User: How does this starting nanobody sit on its target, the PTS EIIA type-1 domain of the raffinose carrier protein from Pediococcus pentosaceus?

Target: DPTFAAGTLGDGFAIKPSDGRILAPFDATVRQVFTTRHAVGLVGDNGIVLLIHIGLGTVKLRGTGFISYVEEGQHVQQGDELLEFWDPTIKQAGLDDTVIMTVTN

Nanobody: EVQLVESGGGLVQPGGSLTLSCAASGFTVSTSNMAWYRQAPGKKRELVAGIDRGGNAHYMDSVKGRFTISRDNAKNSVYLQMNSLRAEDTAVYYCARYEYLGPGSPNNDISWGQGTLVTVSS

A model of the two together, with the target as the first chain:
Amino acid sequence: DPTFAAGTLGDGFAIKPSDGRILAPFDATVRQVFTTRHAVGLVGDNGIVLLIHIGLGTVKLRGTGFISYVEEGQHVQQGDELLEFWDPTIKQAGLDDTVIMTVTN
Amino acid sequence: EVQLVESGGGLVQPGGSLTLSCAASGFTVSTSNMAWYRQAPGKKRELVAGIDRGGNAHYMDSVKGRFTISRDNAKNSVYLQMNSLRAEDTAVYYCARYEYLGPGSPNNDISWGQGTLVTVSS
């Protein structure tokens, strides 16, 4: 069941999560948490490799307004909180705050 | 009716401290996303600090380490402790409440207070 973005680039999927929380969409192992915590990579138990990216250009914020609740190598269950973001920081910077999910395999 | 009333502003010398208060009514602070903004003369209103509904504080780089946002759920209030104040901190400070907080929220689920003036001057 492929998921595709309505975003501006690639095969990702754009979503608008309320309350600034990113939850695991399925049981998975965390492959990567970006050092600025604006993105997380998952390898699903279902075989799907997924990148979740908060906003466009948000690496420029150097982690301001982003919180990770997970570490690389950690197994998560569907619904576990992965990342949290404070959307006003993204908006203050004039950046697009769309959350993009991209299947990378 | 949502109301936000700021207080605690005043004149202070550089290096000084002030505590701003925001008394809220018409909603519950402890389950809300709240922020402080400021507007210096001739400038756009800018974000200073926020506290999300989960209690996590967020700070802009210009104030990190000097300002602390907090809330008192029993008093339904939000505070901004401002330390090591500088001339560039001079502004009208506004309390803000976000009804909706998320990507693509263009409109104006933000309630604002009337503001409290902070002047940092020798």

Advisor: It gathers around target Trp86, which binder Asn33, Asp52, His58, Tyr98 and Leu101 all touch. In CDR2, Arg53 forms a salt bridge with target Asp19, and Asn56 hydrogen-bonds to target Tyr69 and Glu84. Framework Leu47 rests on the target helix bearing Pro88 and Gln92. Numbering is sequential along each chain. Nothing here is measured in a lab: both structures and outcomes are computed predictions.

User: What does Tyr98Leu/Leu101Asn/Gly102Gln/Pro103Asn do?

Advisor: It is expected to reduce affinity. The original CDR3 residues touch target Trp86, Pro88 and Phe85, and make backbone hydrogen bonds to target Asp19 and Lys91. The new design cannot be placed reliably, so contacts cannot explain the loss. The start remains the running best.

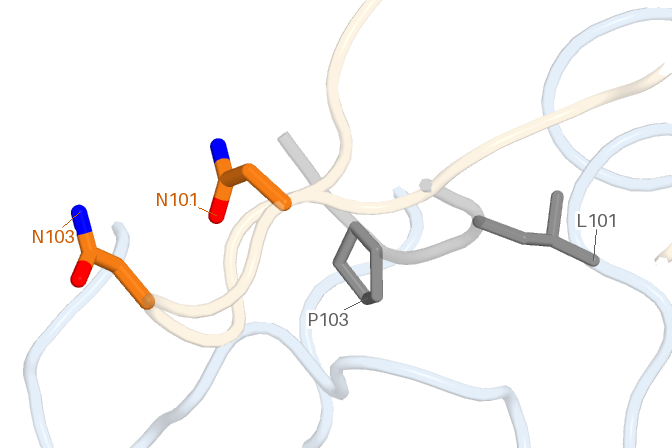
Pro103Asn and Leu101Asn, old binder overlaid on the new pose, with old side chains gray, new ones orange and no target residue (otherwise blue) near enough to draw. Here and below, any dashes link polar atoms that lie close in one sampled model; a bond that most other predictions lack is treated as absent in the text.

User: What about His58Val in CDR2?

Advisor: It probably underperforms in silico. Histidine lies against target Ile67 and Trp86; the shorter valine keeps Trp86 but trades Ile67 for Gln92. The binder shifts, and its Arg53 loses the salt bridge to target Asp19.

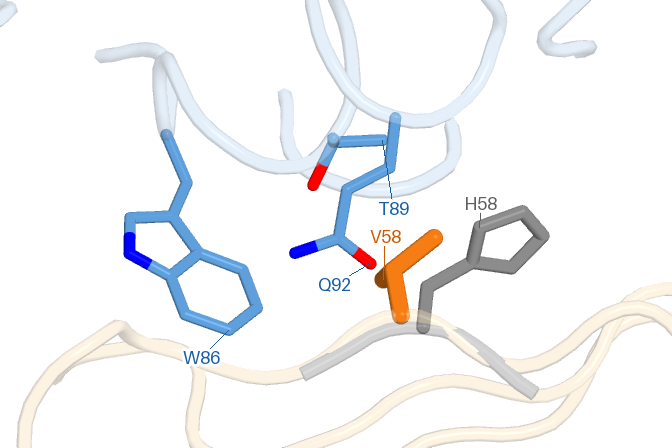
His58Val with target Trp86, Thr89 and Gln92, old binder overlaid on the new pose.

User: And Asn33His/Leu101Val/Gly102Ser/Gly104Ser?

Advisor: This is probably a predicted loss. Histidine still meets target Trp86, but the pose moves and the three changed CDR3 residues only graze the target. Losing binder Leu101's packing and the backbone bonds to target Asp19 and Lys91 may be the cost.

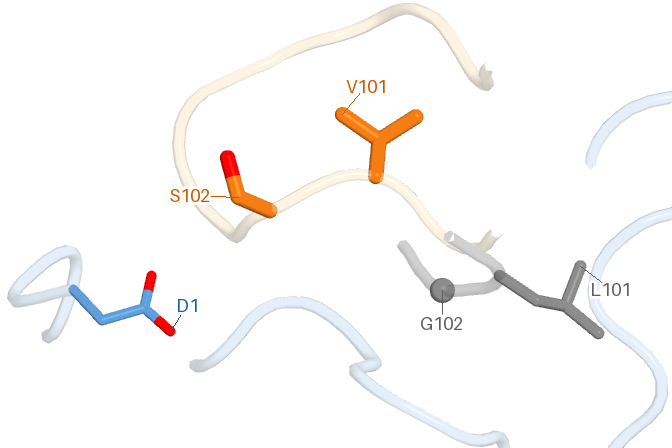
Leu101Val and Gly102Ser with target Asp1, old binder overlaid on the new pose.

User: How does Ile51Leu fare?

Advisor: Predicted affinity is about the same. Either side chain at this CDR2 position only brushes target Trp86, which may be why the swap matters little. It is not kept.

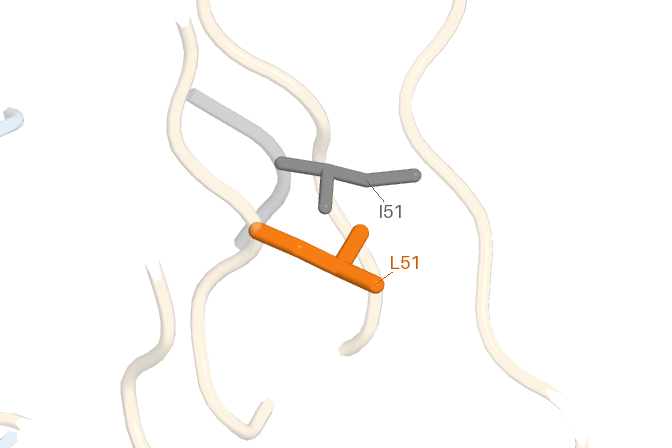
Ile51Leu, with no target residue near enough to draw.

User: What happens with His58Met/Gly102Asn/Gly104Asp/Ser105Asp?

Advisor: It probably underperforms the start in silico. Methionine keeps target Trp86 but leaves Ile67. Binder Asp104 gains a salt bridge to target Lys91, yet sits near the like-charged target Asp87. The pose shifts and binder Asn33 comes off the tryptophan, so no single cause stands out.

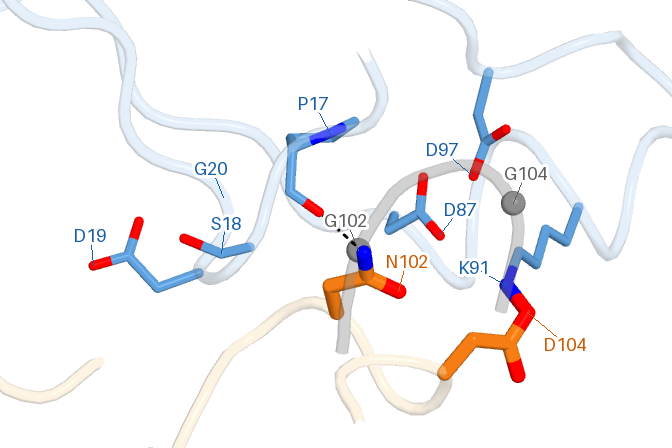
Gly102Asn and Gly104Asp with target Pro17, Asp87 and Lys91.

User: And Asp52Thr/Gly54Arg/Leu101Asn/Pro103Gly?

Advisor: This is expected to enhance affinity and becomes the running best. In CDR2, Thr52 replaces a negative charge beside target Glu84 with a hydrogen bond to it, plausibly relieving repulsion. Binder Arg54 adds a salt bridge to target Glu81, though near the positive target Arg21. The pose shifts, and binder positions 101 and 103 give up their packing. Credit belongs to the group.

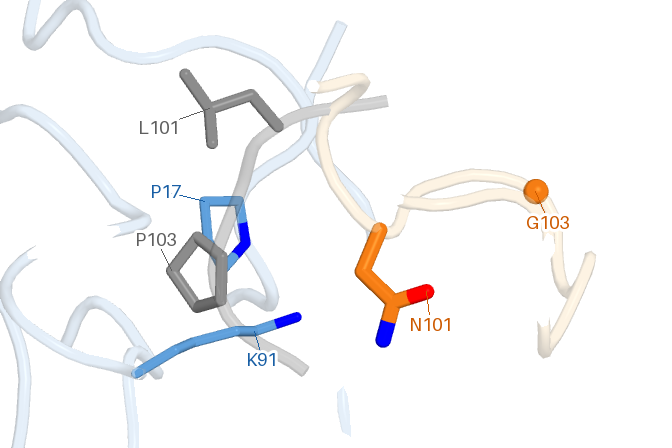
Leu101Asn and Pro103Gly with target Pro17 and Lys91, old binder overlaid on the new pose.

User: On that design, what does Asp109Pro do?

Advisor: It brings a predicted loss. This CDR3 aspartate pairs with target Lys91, whereas proline has no charge and makes no lasting contact. The binder also moves, taking its Asn33 and Thr52 off target Trp86, perhaps because proline constrains the loop.

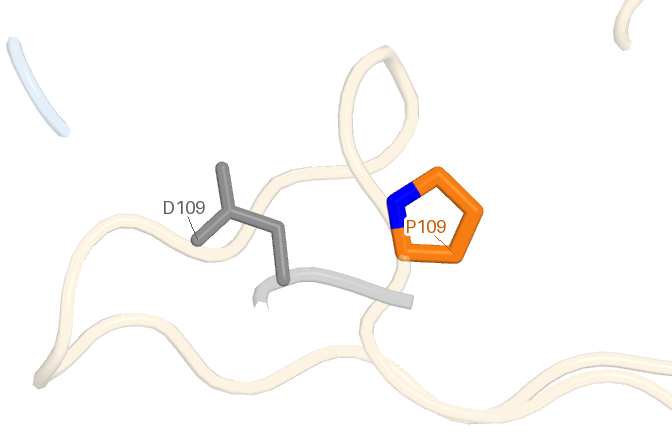
Asp109Pro, old binder overlaid on the new pose, with no target residue near enough to draw.

User: What about Arg54Val?

Advisor: The design performs about level in silico. Valine gives up the salt bridge to target Glu81 and only skims Glu84. Either that bridge is dispensable or new bonds elsewhere compensate, such as binder His58 to target Glu84. Arginine stays.

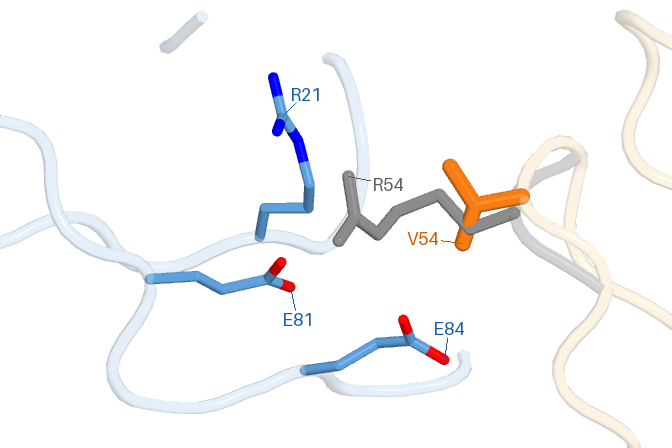
Arg54Val with target Arg21, Glu81 and Glu84.

User: And Asn33Met in CDR1?

Advisor: It is expected to reduce affinity sharply. Asparagine sits against target Trp86, and methionine may fit that spot poorly, but there is no trustworthy pose to show why.

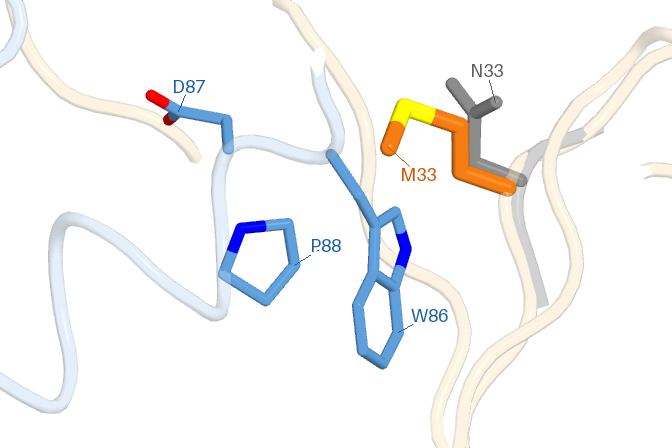
Asn33Met with target Trp86, Asp87 and Pro88.

User: How about Asn33Val?

Advisor: That is also a large predicted loss. Valine still touches target Trp86, but binder Arg53 loses its salt bridge to target Asp19. With both hydrophobic replacements faring badly, asparagine's compact polar amide seems to matter beyond simple packing.

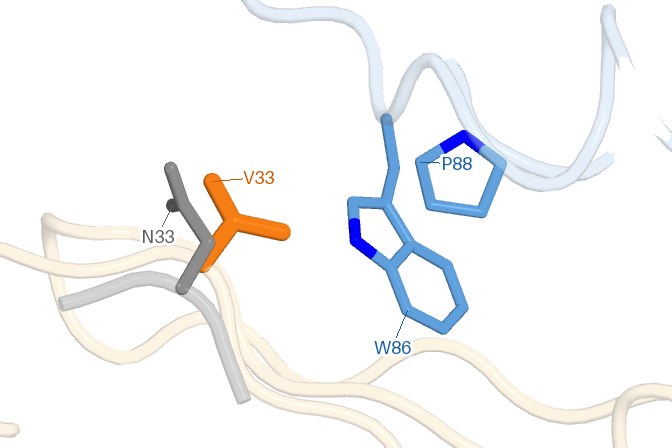
Asn33Val with target Trp86 and Pro88.

User: What does Tyr100Asn do in CDR3?

Advisor: It outperforms the running best in silico and is carried forward. Tyrosine covers the target loop from Pro17 to Gly20 and bonds to the backbone of target Phe85 and Asp87; asparagine hardly reaches target Ser18. However, the pose shifts and binder Asn101 gains backbone-to-backbone hydrogen bonds with target Ser18 and Asp19. Removing the bulky ring apparently lets its neighbor settle in.

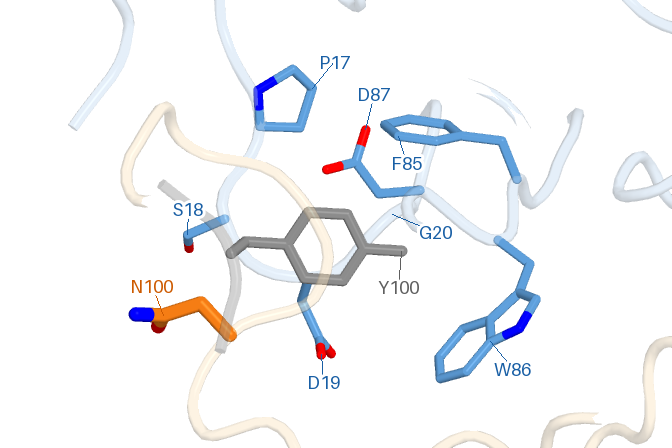
Tyr100Asn with target Pro17 to Gly20 and Phe85 to Asp87.

User: And Thr52Asp/Tyr98Ile/Asn101Leu/Asn107Gly?

Advisor: Together they are expected to reduce affinity. Binder Asp52 puts negative charge back beside target Glu84, and binder Leu101 lacks asparagine's bonds to the backbone of target Phe85 and Asp87. Isoleucine adds contact with target Trp86, while binder position 107 stays out of steady contact. The charge and lost bonds are plausible causes, though neither is isolated here.

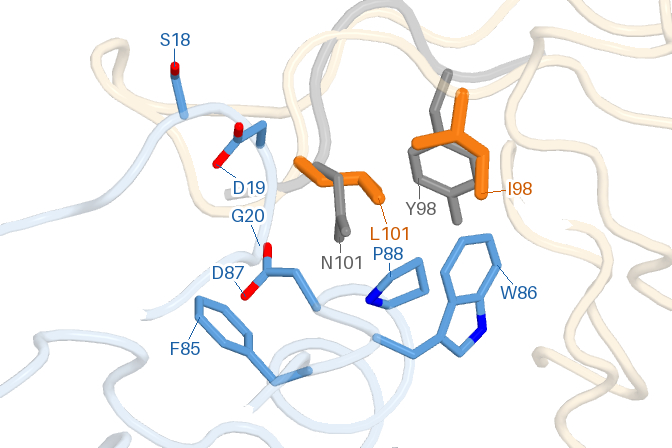
Asn101Leu and Tyr98Ile with target Ser18 to Gly20 and Phe85 to Pro88.

User: What about Asn101Leu alone?

Advisor: It underperforms by a wide margin in silico. Asparagine ties two target segments together, bonding through its backbone to Ser18, Asp19 and Gly20, and through its side chain to the backbone of Phe85 and Asp87. Leucine merely leans on target Trp86 and Pro88. That packing seems a poor substitute for the hydrogen bonds.

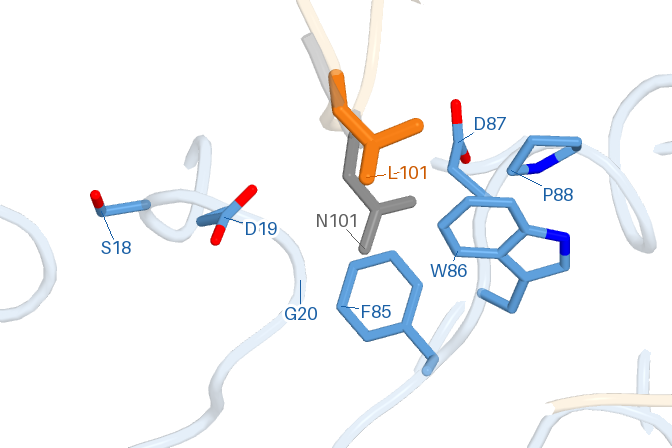
Asn101Leu with target Ser18 to Gly20 and Phe85 to Pro88.

User: How does Gly103Gln fare?

Advisor: Expected affinity hardly moves, and glycine stays. Glutamine trades a backbone bond with target Pro17 for packing on target Phe85 and bonds to Asp87 and Asp97. Binder Asn33 meanwhile leaves target Trp86, so gains and losses may cancel.

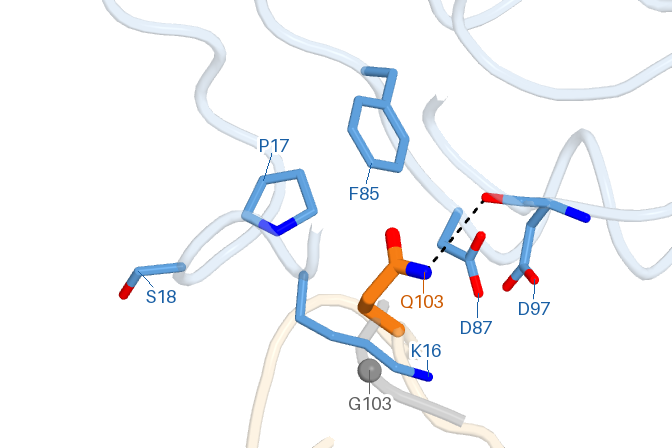
Gly103Gln with target Pro17, Phe85, Asp87 and Asp97.

User: And Tyr98Ile alone?

Advisor: It gives a predicted gain and joins the running best. Tyrosine here rests only on target Pro88, while isoleucine meets both Pro88 and Trp86. A compact, branched hydrophobic side chain probably fits those rings better. Hydrogen bonds also form from binder Thr52 to target Glu84 and binder Asn108 to target Asp87.

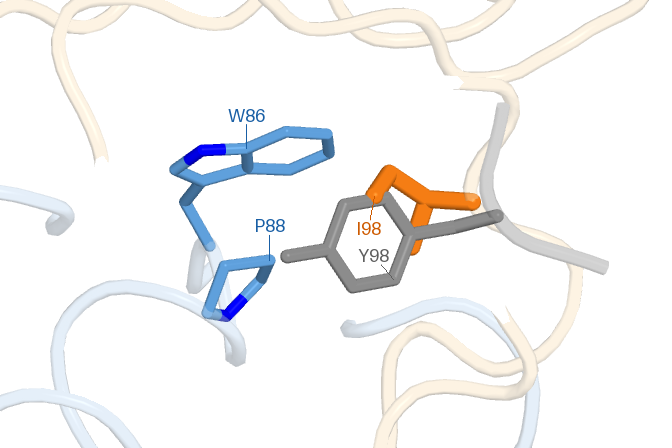
Tyr98Ile with target Trp86 and Pro88.

User: What happens with Arg53Tyr/Arg54Phe/His58Tyr/Gly103Arg?

Advisor: The result is a large predicted loss. Binder Phe54 and Tyr58 pack broadly, but replacing the CDR2 arginines removes salt bridges to target Asp19, Glu81 and Glu84, and binder Arg103 finds no steady partner. Aromatic packing may not make up for losing both positive charges over this acidic patch, though the changes are not separated.

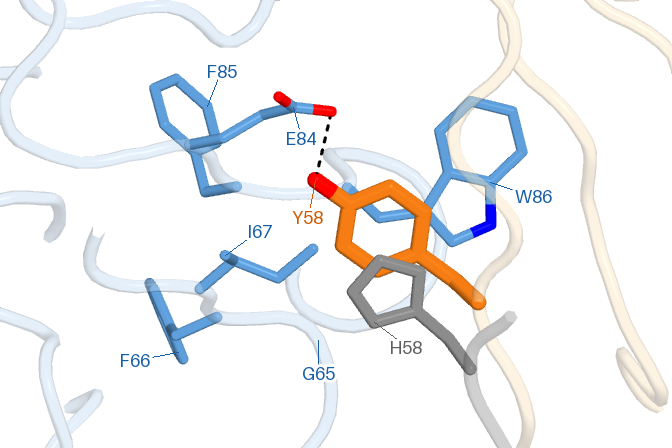
His58Tyr with target Gly65 to Ile67 and Glu84 to Trp86.

User: And Asn33His/Arg54Val/Asn101Glu/Gly103Pro?

Advisor: This is expected to reduce affinity greatly. Binder Glu101 loses asparagine's hydrogen bonds and brings negative charge near target Asp19, while binder His33 and Val54 give up their bonds to that aspartate. Proline gains packing around target Pro17 and Phe85, seemingly too little to compensate.

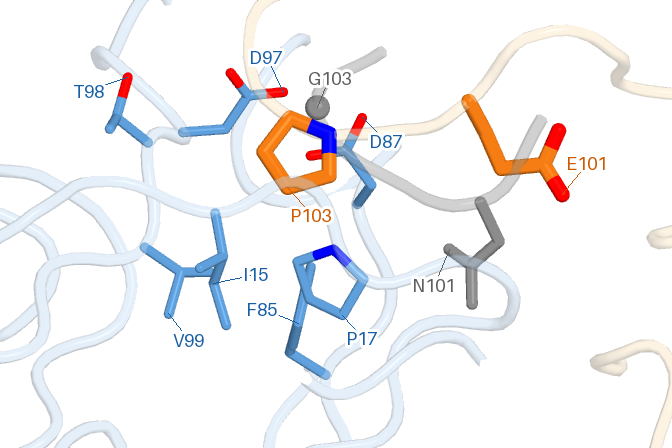
Gly103Pro and Asn101Glu with target Pro17, Phe85, Asp87 and Asp97.

User: What about Arg54Tyr?

Advisor: It roughly ties in silico, so arginine is retained. The salt bridges to target Asp19, Glu81 and Glu84 give way to hydrogen bonds and packing with target Asp19 and Arg21. Shedding the like-charge approach to Arg21 may help balance the exchange.

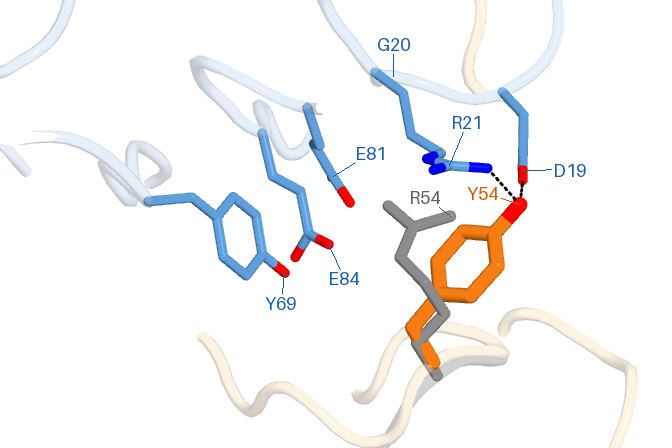
Arg54Tyr with target Asp19, Arg21, Glu81 and Glu84.

User: And Asn33Tyr/Asn56Ala/Asn101Leu/Gly102Glu?

Advisor: It heavily underperforms the running best in silico. Binder Tyr33 and Glu102 preserve their predecessors' contacts, but alanine drops the hydrogen bonds to target Tyr69 and Glu84, and leucine those to target Gly20, Phe85 and Asp87. This fits the result for Asn101Leu alone, although the other changes may contribute.

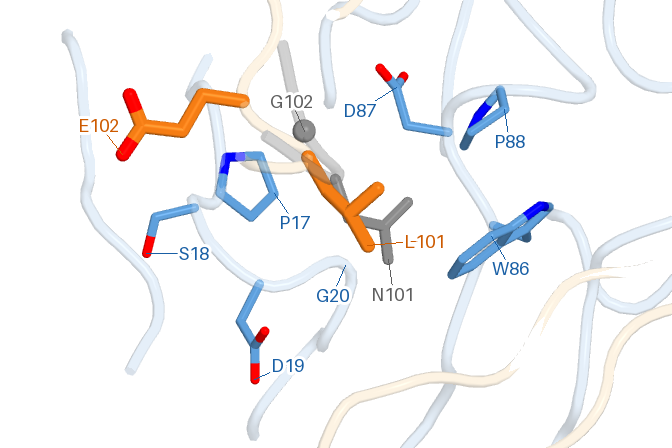
Asn101Leu and Gly102Glu with target Pro17 to Gly20 and Trp86 to Pro88.

User: Which design comes out best overall?

Advisor: The one carrying Asp52Thr/Gly54Arg/Tyr98Ile/Tyr100Asn/Leu101Asn/Pro103Gly. It is a large predicted gain over the start, with moderate confidence in the modelled interface.

Its sequence: EVQLVESGGGLVQPGGSLTLSCAASGFTVSTSNMAWYRQAPGKKRELVAGITRRGNAHYMDSVKGRFTISRDNAKNSVYLQMNSLRAEDTAVYYCARIENNGGGSPNNDISWGQGTLVTVSS

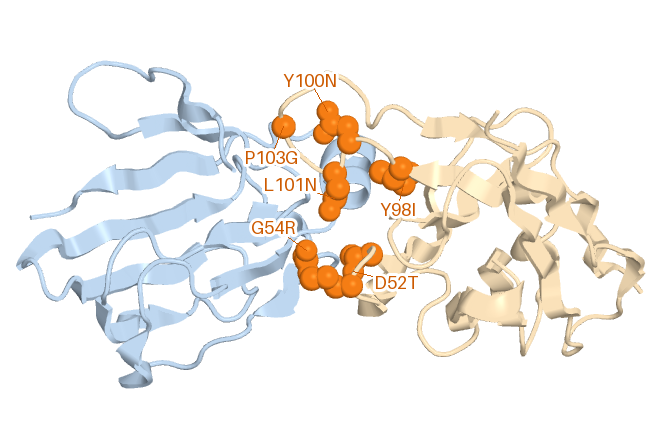
The whole final complex, target pale blue and binder pale orange, with side chains that differ from the start as orange spheres.

User: What does this target want from a binder?

Advisor: The predictions favor compact packing on target Trp86 and Pro88, surrounded by hydrogen bonds. On the binder, single changes give the clearest support to polar Asn33 against the tryptophan, branched hydrophobic Ile98 across both rings, and Asn101 bonding to the target backbone, with asparagine rather than tyrosine beside it at 100.

In CDR2, they favor neutral Thr52 and Asn56 bonding to target Glu84 and positive Arg53 facing target Asp19, though that evidence comes from grouped changes. Binder His58 is probably worth keeping. Binder position 54 tolerates valine or tyrosine, and 103 tolerates glutamine.

They disfavor hydrophobic replacements for binder Asn33 or Asn101, proline at 109 and, less certainly, acidic side chains beside target Asp19, Glu84 or Asp87.